# Side-chain replacements in a minibinder for NhaX

The target is the stress response protein NhaX from an unclassified Marinobacterium.

Target sequence: MLPAVNNILYASDINDGSRPAFRHAVKLAELYDAKLTYLHAVEKISDGAAAVLQNVIDRDELNELERSGSARLMEKVEQRIKAFCEDEVPEGSINPSDIATCVDQGTPWQVIIDTADKINADMIVMGVRTHATLQHMLLGSTSRKVMSHSVIPVLIVPLS

Starting binder sequence: SDEEEEDALQEGESEEERQFRLGFKALKNFLTNQLAQEPDPGSKRLYRILKKIYRGLKKQFPEYMTEEHEEEIEGMLERLKEMIQ

Co-folded model of the target and the binder:
């Protein structure tokens, strides 16, 4: 029996360059008649990274940056995702209001894997930057960890 | 945890190289978070802090800050600048 695809998880770091990966996820959701969930993981920096940054900015400046991941800011990010979905989904495709949104704080690859398990996702879709000149993917730790830890298919969409 | 593993000195990596890696990753993380949000009155100050980090890392780690690193960060900073205007 061929595998069913009923739940697609799209994971994004939300930037202007992510549109091709999102559009792939939307098209797949349309073709499979599947539910689509848009996930963004808000990462906190490690203690080691904080120590490095304090060589170049002061404590108050670092505290201001870290507050950007507060629950209030996460609600603002969720609202921006909803507006993006309304704006980006073409007419005649899926209903953008049916796209579930999820914004969680944590280590991005772990948030992605945990969310996929929670929603019983059948597929993960994510974008990966390419080298501008050489046109090859620049795999970061998040994408590598998701690929190595996922028990479901992961579609990696190269972004230019 | 995986975060502690990522922070640790990797095989063939100097301590300076590790510090650059951690600082650069953190800079990208903060820029990504700001780009994911609607601007507010504090956004201009956060933008200036992020520019200060970029300049500081470039000054402190010139041997590790490649042209590719600079293009990526400068692109993110330009997008953020446009959002907050």
């Amino acid at each position: 029996m061929l595998p069913a695809v009923n739940n697609i998880l799209y994971a994004s770091d939300i930037n202007d360059g992510s549109r091709p990966a999102f559009r792939h996820a939307v098209k797949l959701a349309e073709l499979y008649d599947a539910k689509l969930t848009y996930l963004h993981a808000v990462e906190k920096i490690s203690d080691g990274a904080a120590a490095v940054l304090q060589n170049v900015i002061d404590r108050d400046e670092l505290n201001e940056l870290e507050r950007s991941g507060s629950a209030r800011l996460m609600e603002k990010v969720e609202q921006r995702i909803k507006a993006f979905c309304e704006d980006e989904v073409p007419e005649g495709s899926i209903n953008p209001s049916d796209i579930a949104t999820c914004v969680d704080q944590g280590t991005p690859w772990q948030v992605i894997i945990d969310t996929a398990d929670k929603i019983n996702a059948d597929m993960i879709v994510m974008g990966v930057r390419t080298h501008a000149t050489l046109q090859h993917m620049l795999l970061g730790s998040t994408s590598r960890k998701v690929m190595s830890h996922s028990v479901i298919p992961v579609l990696i969409v190269p972004l230019s | 945890s995986d975060e502690e593993e990522e922070d640790a000195l990797q095989e063939g990596e100097s301590e300076e190289e590790r510090q650059f890696r951690l600082g650069f990753k953190a800079l990208k993380n903060f820029l990504t978070n700001q780009l994911a949000q609607e601007p507010d009155p504090g956004s201009k100050r956060l933008y200036r802090i992020l520019k200060k980090i970029y300049r500081g890392l470039k000054k402190q780690f010139p041997e590790y800050m490649t042209e590719e690193h600079e293009e990526e960060i400068e692109g993110m900073l330009e997008r953020l600048k446009e959002m907050i205007q």

All structures here are modeled, and the binding changes estimated from them have not been tested experimentally.

## Glu38 to Leu

Replacing the binder's Glu38 with Leu leaves predicted binding about the same. Neither side chain holds a steady target contact from this loop position, although the backbone of binder Ala36 gains a hydrogen bond to target Arg80. The starting design remains the incumbent.

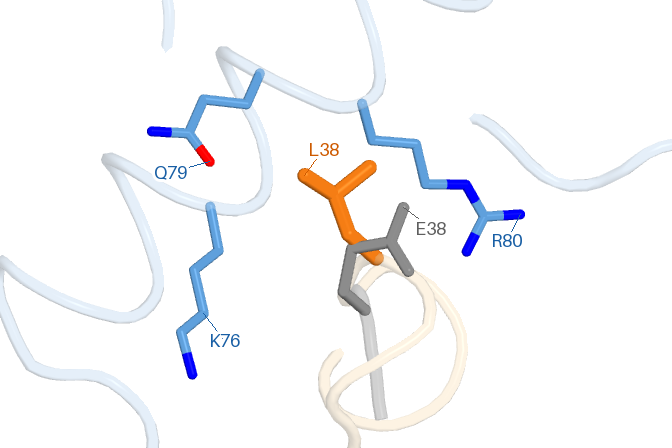
Glu38 to Leu near target Lys76, Gln79 and Arg80, with the old side chain gray, the new one orange and target residues blue. Each close-up shows one of several predicted models, with close polar atoms joined by dashes; the text counts only contacts that most of the models share.

## Arg79 to Gln

Arg79 to Gln, in the binder's fourth helix, also makes little predicted difference. Neither residue engages the target, which probably explains why the charge is dispensable. The incumbent stays.

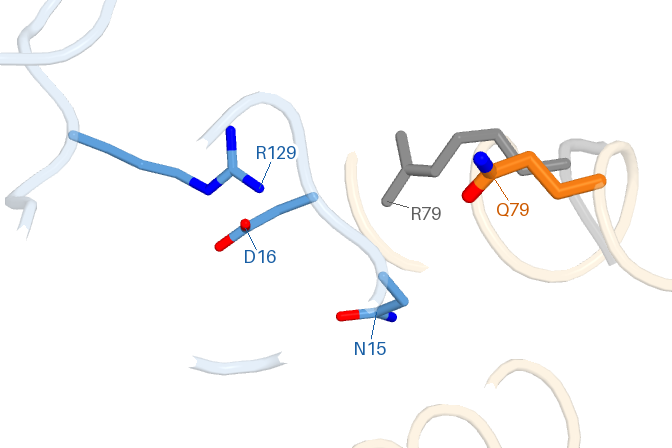
Arg79 to Gln, shown with target Asn15, Asp16 and Arg129.

## Glu3 to Asn and Asn33 to His

Together, these replacements leave predicted binding essentially unchanged. In the first helix, Asn3 gives up the glutamate's faint contact with the target. In the second, His33 reaches target Leu73, whereas the asparagine only grazed target Val42. Neither replacement is kept.

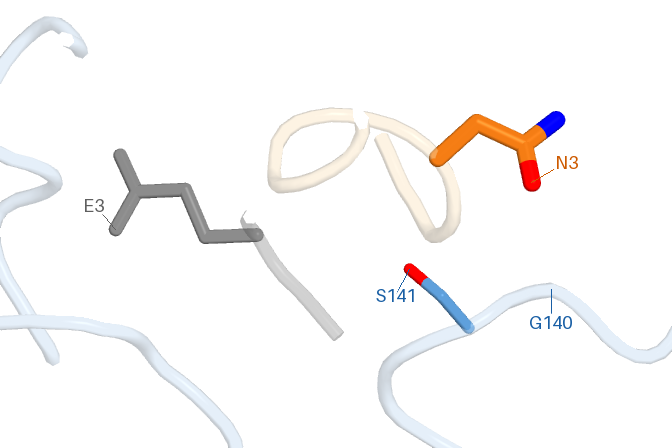
Glu3 to Asn near target Gly140 and Ser141, with the old binder laid onto the new pose.

## Asn29 to Arg and Met76 to Ser

This design is predicted to bind about as well as the incumbent, which stays. Arg29, in the second helix, donates a hydrogen bond to the backbone of target Glu43, which the asparagine only brushed. Position 76, in the fourth helix, has no steady target contact before or after.

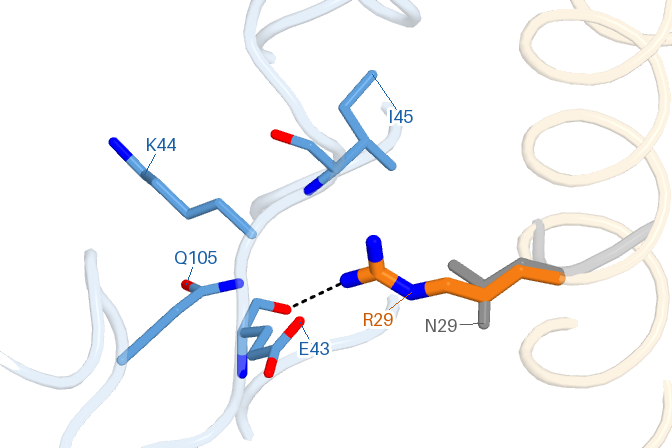
Asn29 to Arg beside target Glu43, Lys44, Ile45 and Gln105.

## Leu22 to Val, Asn29 to Ile, Asn33 to His and Ala36 to Leu

These replacements along the second helix are predicted to boost binding. Val22 keeps contact with target Ala49 but lets go of Gly48. Ile29 lies against the target loop from Glu43 to Ile45, while His33 hydrogen bonds to that loop's backbone and meets target Leu73. Leu36 fills out against target Ile14, Val77 and Arg80, which alanine scarcely reached.

Burying more nonpolar surface is a plausible explanation, but no single replacement can take the credit. All four pass into the new incumbent.

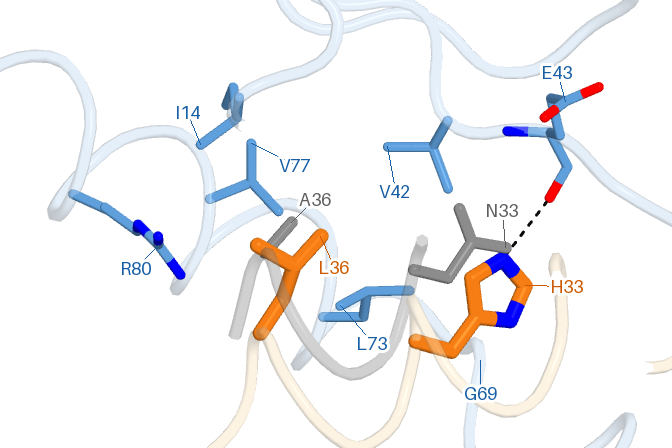
Ala36 to Leu and Asn33 to His among target Ile14, Val42, Glu43, Leu73, Val77 and Arg80.

## Asp2 to Asn and Glu11 to Pro

The models predict that this pair boosts binding further. Asp2, at the start of the first helix, rested on target Trp109 and hydrogen bonded to Gln110; Asn2 simply lies against Gln110. Loop position 11 has no steady target contact either way.

The gain may be indirect, since binder Glu3 now meets target Lys44 and hydrogen bonds to Thr107. This design becomes the incumbent.

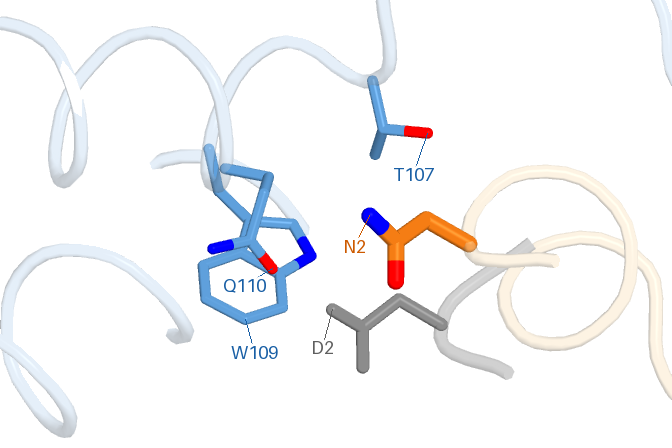
Asp2 to Asn beside target Thr107, Trp109 and Gln110.

## Ala26 to His and Glu38 to Ala

This combination is predicted to diminish binding. In the second helix, His26 gains hydrogen bonds to target Ser46 but loses the alanine's contact with Leu53. Binder Glu4 meanwhile comes away from target Ser46 through Gly48, suggesting that the bulky ring displaces it. Ala38 also gives up the salt bridge that Glu38 now makes with target Lys76. The incumbent stays.

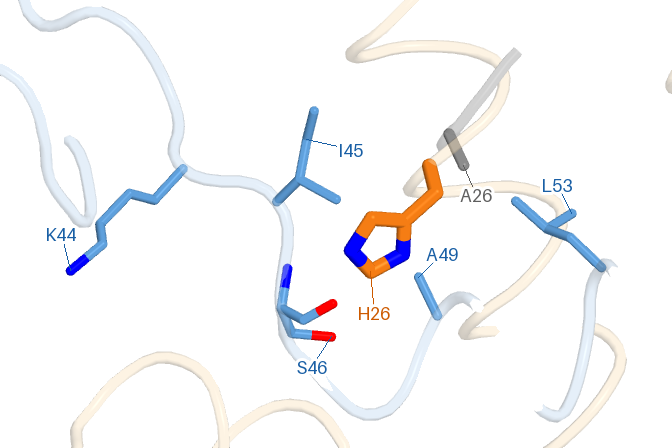
Ala26 to His among target Lys44, Ile45, Ser46, Ala49 and Leu53.

## Glu4 to Arg, Ala26 to Val, Leu36 to Val and Lys52 to His

Here the replacements are predicted to diminish binding sharply. Glu4, in the first helix, hydrogen bonded to the backbone of target Asp47 and Gly48. Arg4 makes no steady contact, although its charge might seem better suited to Asp47. Binder Glu3 also loses its hold.

In the third helix, His52 reduces a salt bridge with target Glu61 to a hydrogen bond. Val26 and Val36 still find nonpolar partners, so the lost polar contacts are the likelier cause. None of the four is kept.

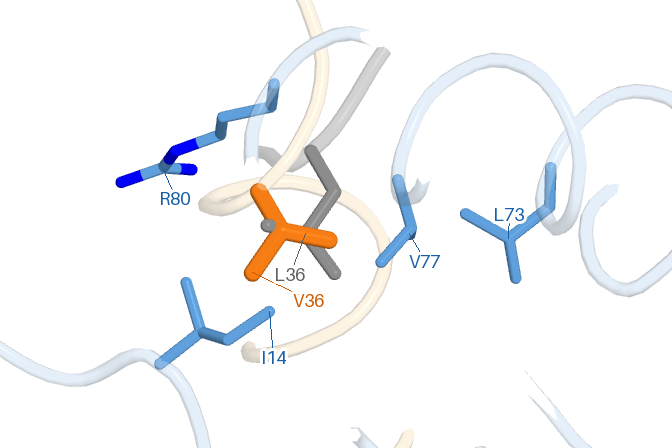
Leu36 to Val near target Ile14, Leu73, Val77 and Arg80.

## Glu4 to Leu and Leu57 to Phe

Predicted binding is diminished, and the incumbent stays. Phe57, in the third helix, covers target Val52, Leu53 and Val56 more fully than leucine did. However, Leu4 loses the glutamate's contacts, and binder Glu3 again slips. Neither leucine nor arginine has a side chain that can accept backbone hydrogen bonds, which may be what position 4 needs.

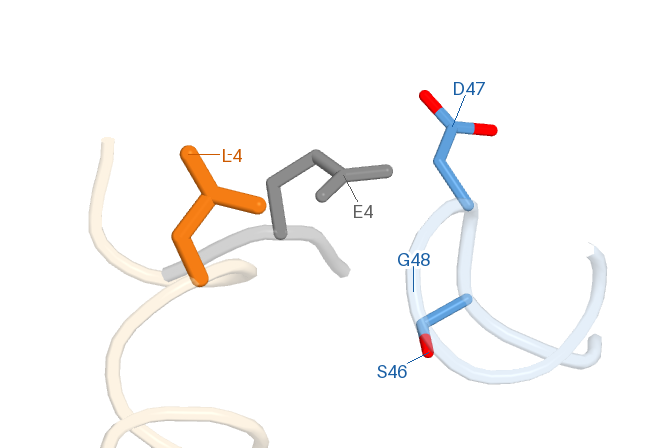
Glu4 to Leu beside target Ser46, Asp47 and Gly48.

## Phe30 to Met and Leu36 to Trp

These second-helix replacements are predicted to diminish binding. Phe30 spans target Ile45, Leu53, Leu62, Leu65 and Glu66, whereas the narrower Met30 no longer reaches Leu62 or Glu66. Trp36 adds contact with target His40 and Arg80, but apparently too little to offset a less filled hydrophobic patch and a looser first helix. Both are dropped.

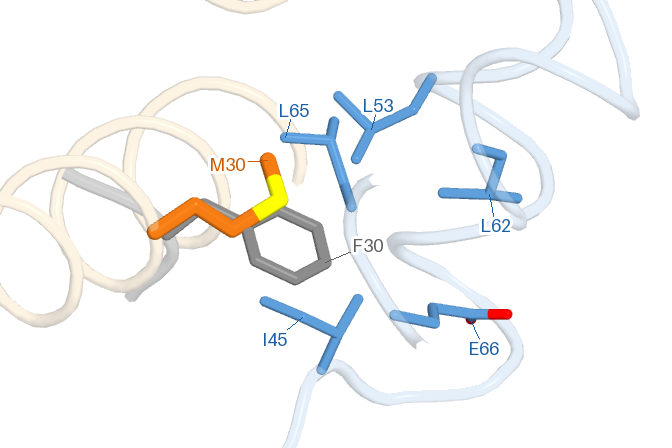
Phe30 to Met among target Ile45, Leu53, Leu62, Leu65 and Glu66.

## Gln19 to Arg and Gln60 to Leu

Predicted binding holds roughly steady with this pair. Arg19, in the second helix, rests on target Val52 just as glutamine did, presumably through its aliphatic stem. Leu60, in the third, makes firmer contact with target Val56 to no evident benefit. The incumbent stays.

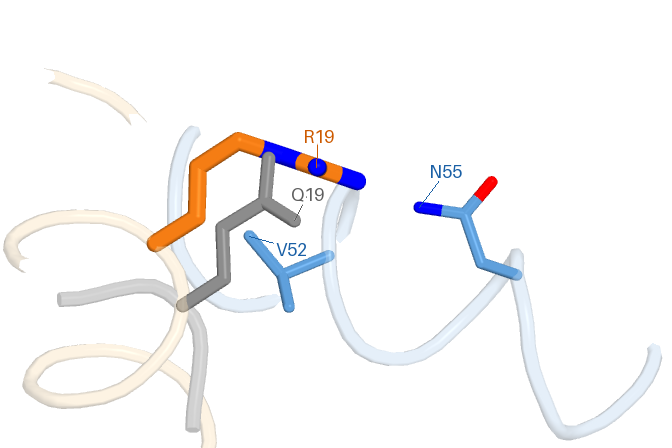
Gln19 to Arg beside target Val52 and Asn55.

## Glu3 to Ala, His33 to Arg, Leu46 to Ala and Ile53 to Thr

This set is predicted to diminish binding and is not carried forward. Arg33 preserves the histidine's hydrogen bond to the backbone of target Glu43, but Ala3 loses the bonds to target Thr107. In the third helix, Ala46 withdraws from target Glu64 and Leu65, and Thr53 only skims target Leu53, Val56 and Ile57. These shorter side chains probably leave gaps, though their costs cannot be separated.

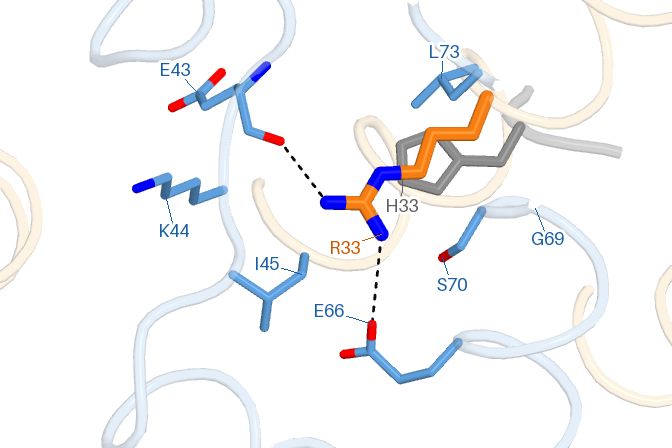
His33 to Arg near target Glu43, Ile45, Gly69 and Leu73.

## Glu6 to Trp and Gly23 to Ala

The models predict diminished binding for this design. Glu6, in the first helix, made a salt bridge with target Lys145 and a hydrogen bond to Trp109. Trp6 instead lies on target Ile45, Ser46 and Ala49, and binder Glu3 loses its bonds to target Thr107. Ala23, in the second helix, adds contact with target Val52, but the new packing seems a poor trade for that polar network. The incumbent stays.

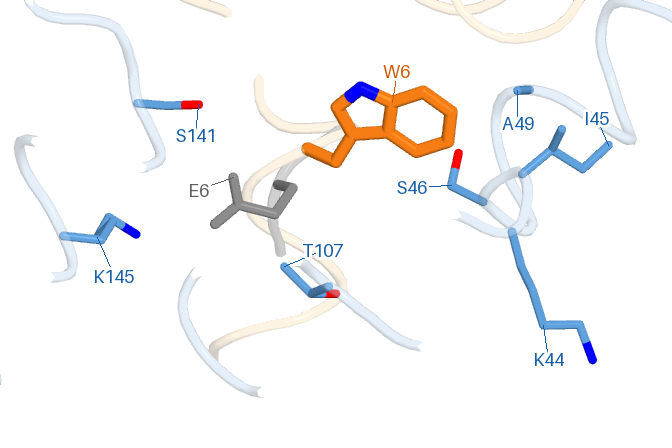
Glu6 to Trp among target Ile45, Ser46, Ala49, Thr107 and Lys145.

## Glu38 to Leu, revisited

On the current incumbent, Glu38 to Leu is predicted to boost binding. The leucine forfeits the salt bridge with target Lys76 and only brushes Arg80, so its own contacts do not explain the gain. Its neighbors may: binder Gln37 now lies against target Lys76 and hydrogen bonds to it, while the backbone of binder Leu36 bonds to target Arg80.

The same replacement was neutral in the starting design, so its value appears to depend on context. This design becomes the incumbent.

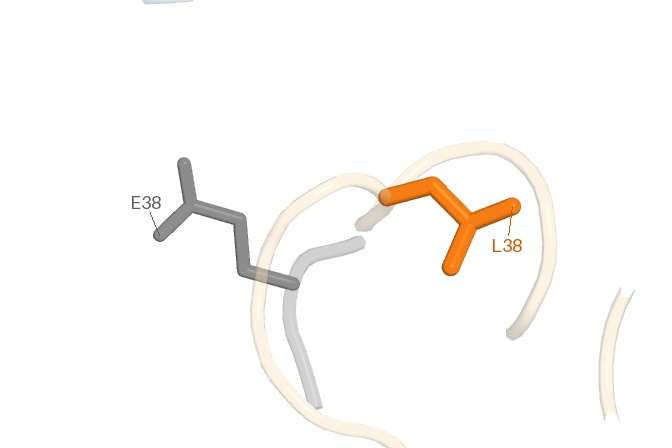
Glu38 to Leu, with the old binder laid onto the new pose and no target residue close enough to be drawn.

## Ile49 to Arg

On its own, this third-helix replacement is predicted to diminish binding. Arg49 forms salt bridges with target Glu61 and Glu64 but abandons the isoleucine's contacts with Ile57 and Leu65, and the binder's first helix loosens. Exposed charge pairs must compete with water and probably cannot repay the lost hydrophobic packing. Ile49 stays.

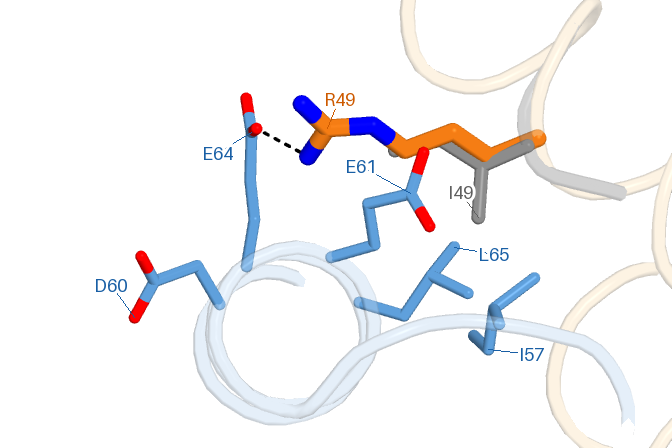
Ile49 to Arg among target Ile57, Asp60, Glu61, Glu64 and Leu65.

## Ala26 to Gly, Gln34 to Arg, Leu38 to Val and Leu57 to Glu

Together these are predicted to diminish binding greatly. Gly26 removes the methyl group that met target Leu53 and may weaken the second helix. Glu57 puts a charge beside nonpolar target Val52, Leu53 and Val56. Arg34, in the second helix, retains a hydrogen bond to target Ser68, while Val38 has no steady contact. Binder Glu3 again loses its hold. The blame cannot be apportioned, and the incumbent stays.

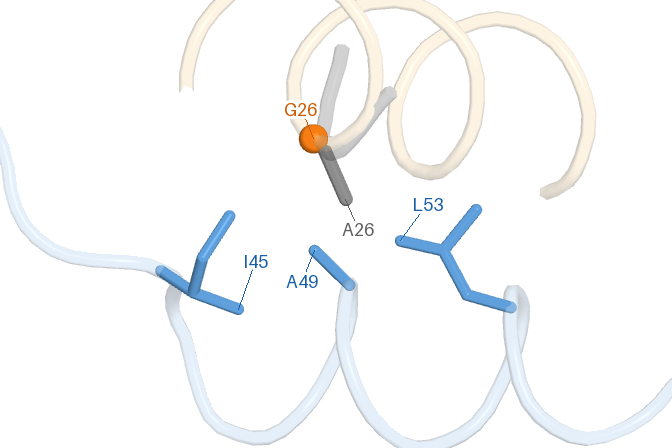
Ala26 to Gly beside target Ile45, Ala49 and Leu53.

## The final design

The best design overall carries Asp2 to Asn, Glu11 to Pro, Leu22 to Val, Asn29 to Ile, Asn33 to His, Ala36 to Leu and Glu38 to Leu. It is predicted to bind far better than the start, with a confidently modeled interface.

Final binder sequence: SNEEEEDALQPGESEEERQFRVGFKALKIFLTHQLLQLPDPGSKRLYRILKKIYRGLKKQFPEYMTEEHEEEIEGMLERLKEMIQ

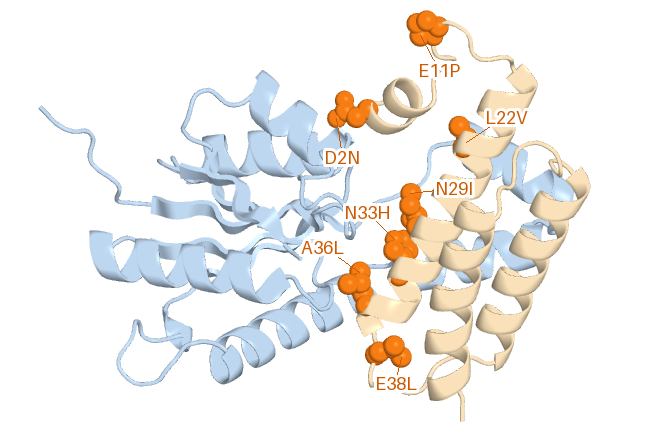
The final complex, with the target pale blue, the binder pale orange and side chains that differ from the start as orange spheres.

## What NhaX wants from a binder

The predictions favor a hydrophobic center, with binder Phe30, Leu46, Ile49, Leu50 and Ile53 covering the target surface formed by Ile45, Leu53, Val56, Ile57, Leu62 and Leu65. Binder position 26 appears best left as alanine, since designs with His, Val or Gly there all fare worse, albeit alongside other replacements. Ile29, His33 and Leu36 extend the interface along the target's Glu43 loop toward Leu73 and Val77, and Leu38 is favored in that setting.

Around this center, the models favor well-placed polar groups. Binder Glu3, Glu4 and Glu6 bond to target Thr107, the Asp47 and Gly48 backbone, and Lys145, respectively. Binder Arg45 and Lys52 pair with target Glu64 and Glu61, and binder Gln37 engages target Lys76.

The predictions argue against shrinking the central hydrophobic side chains, trading them for charges, or exchanging the first helix's bonded glutamates for residues that cannot keep those bonds.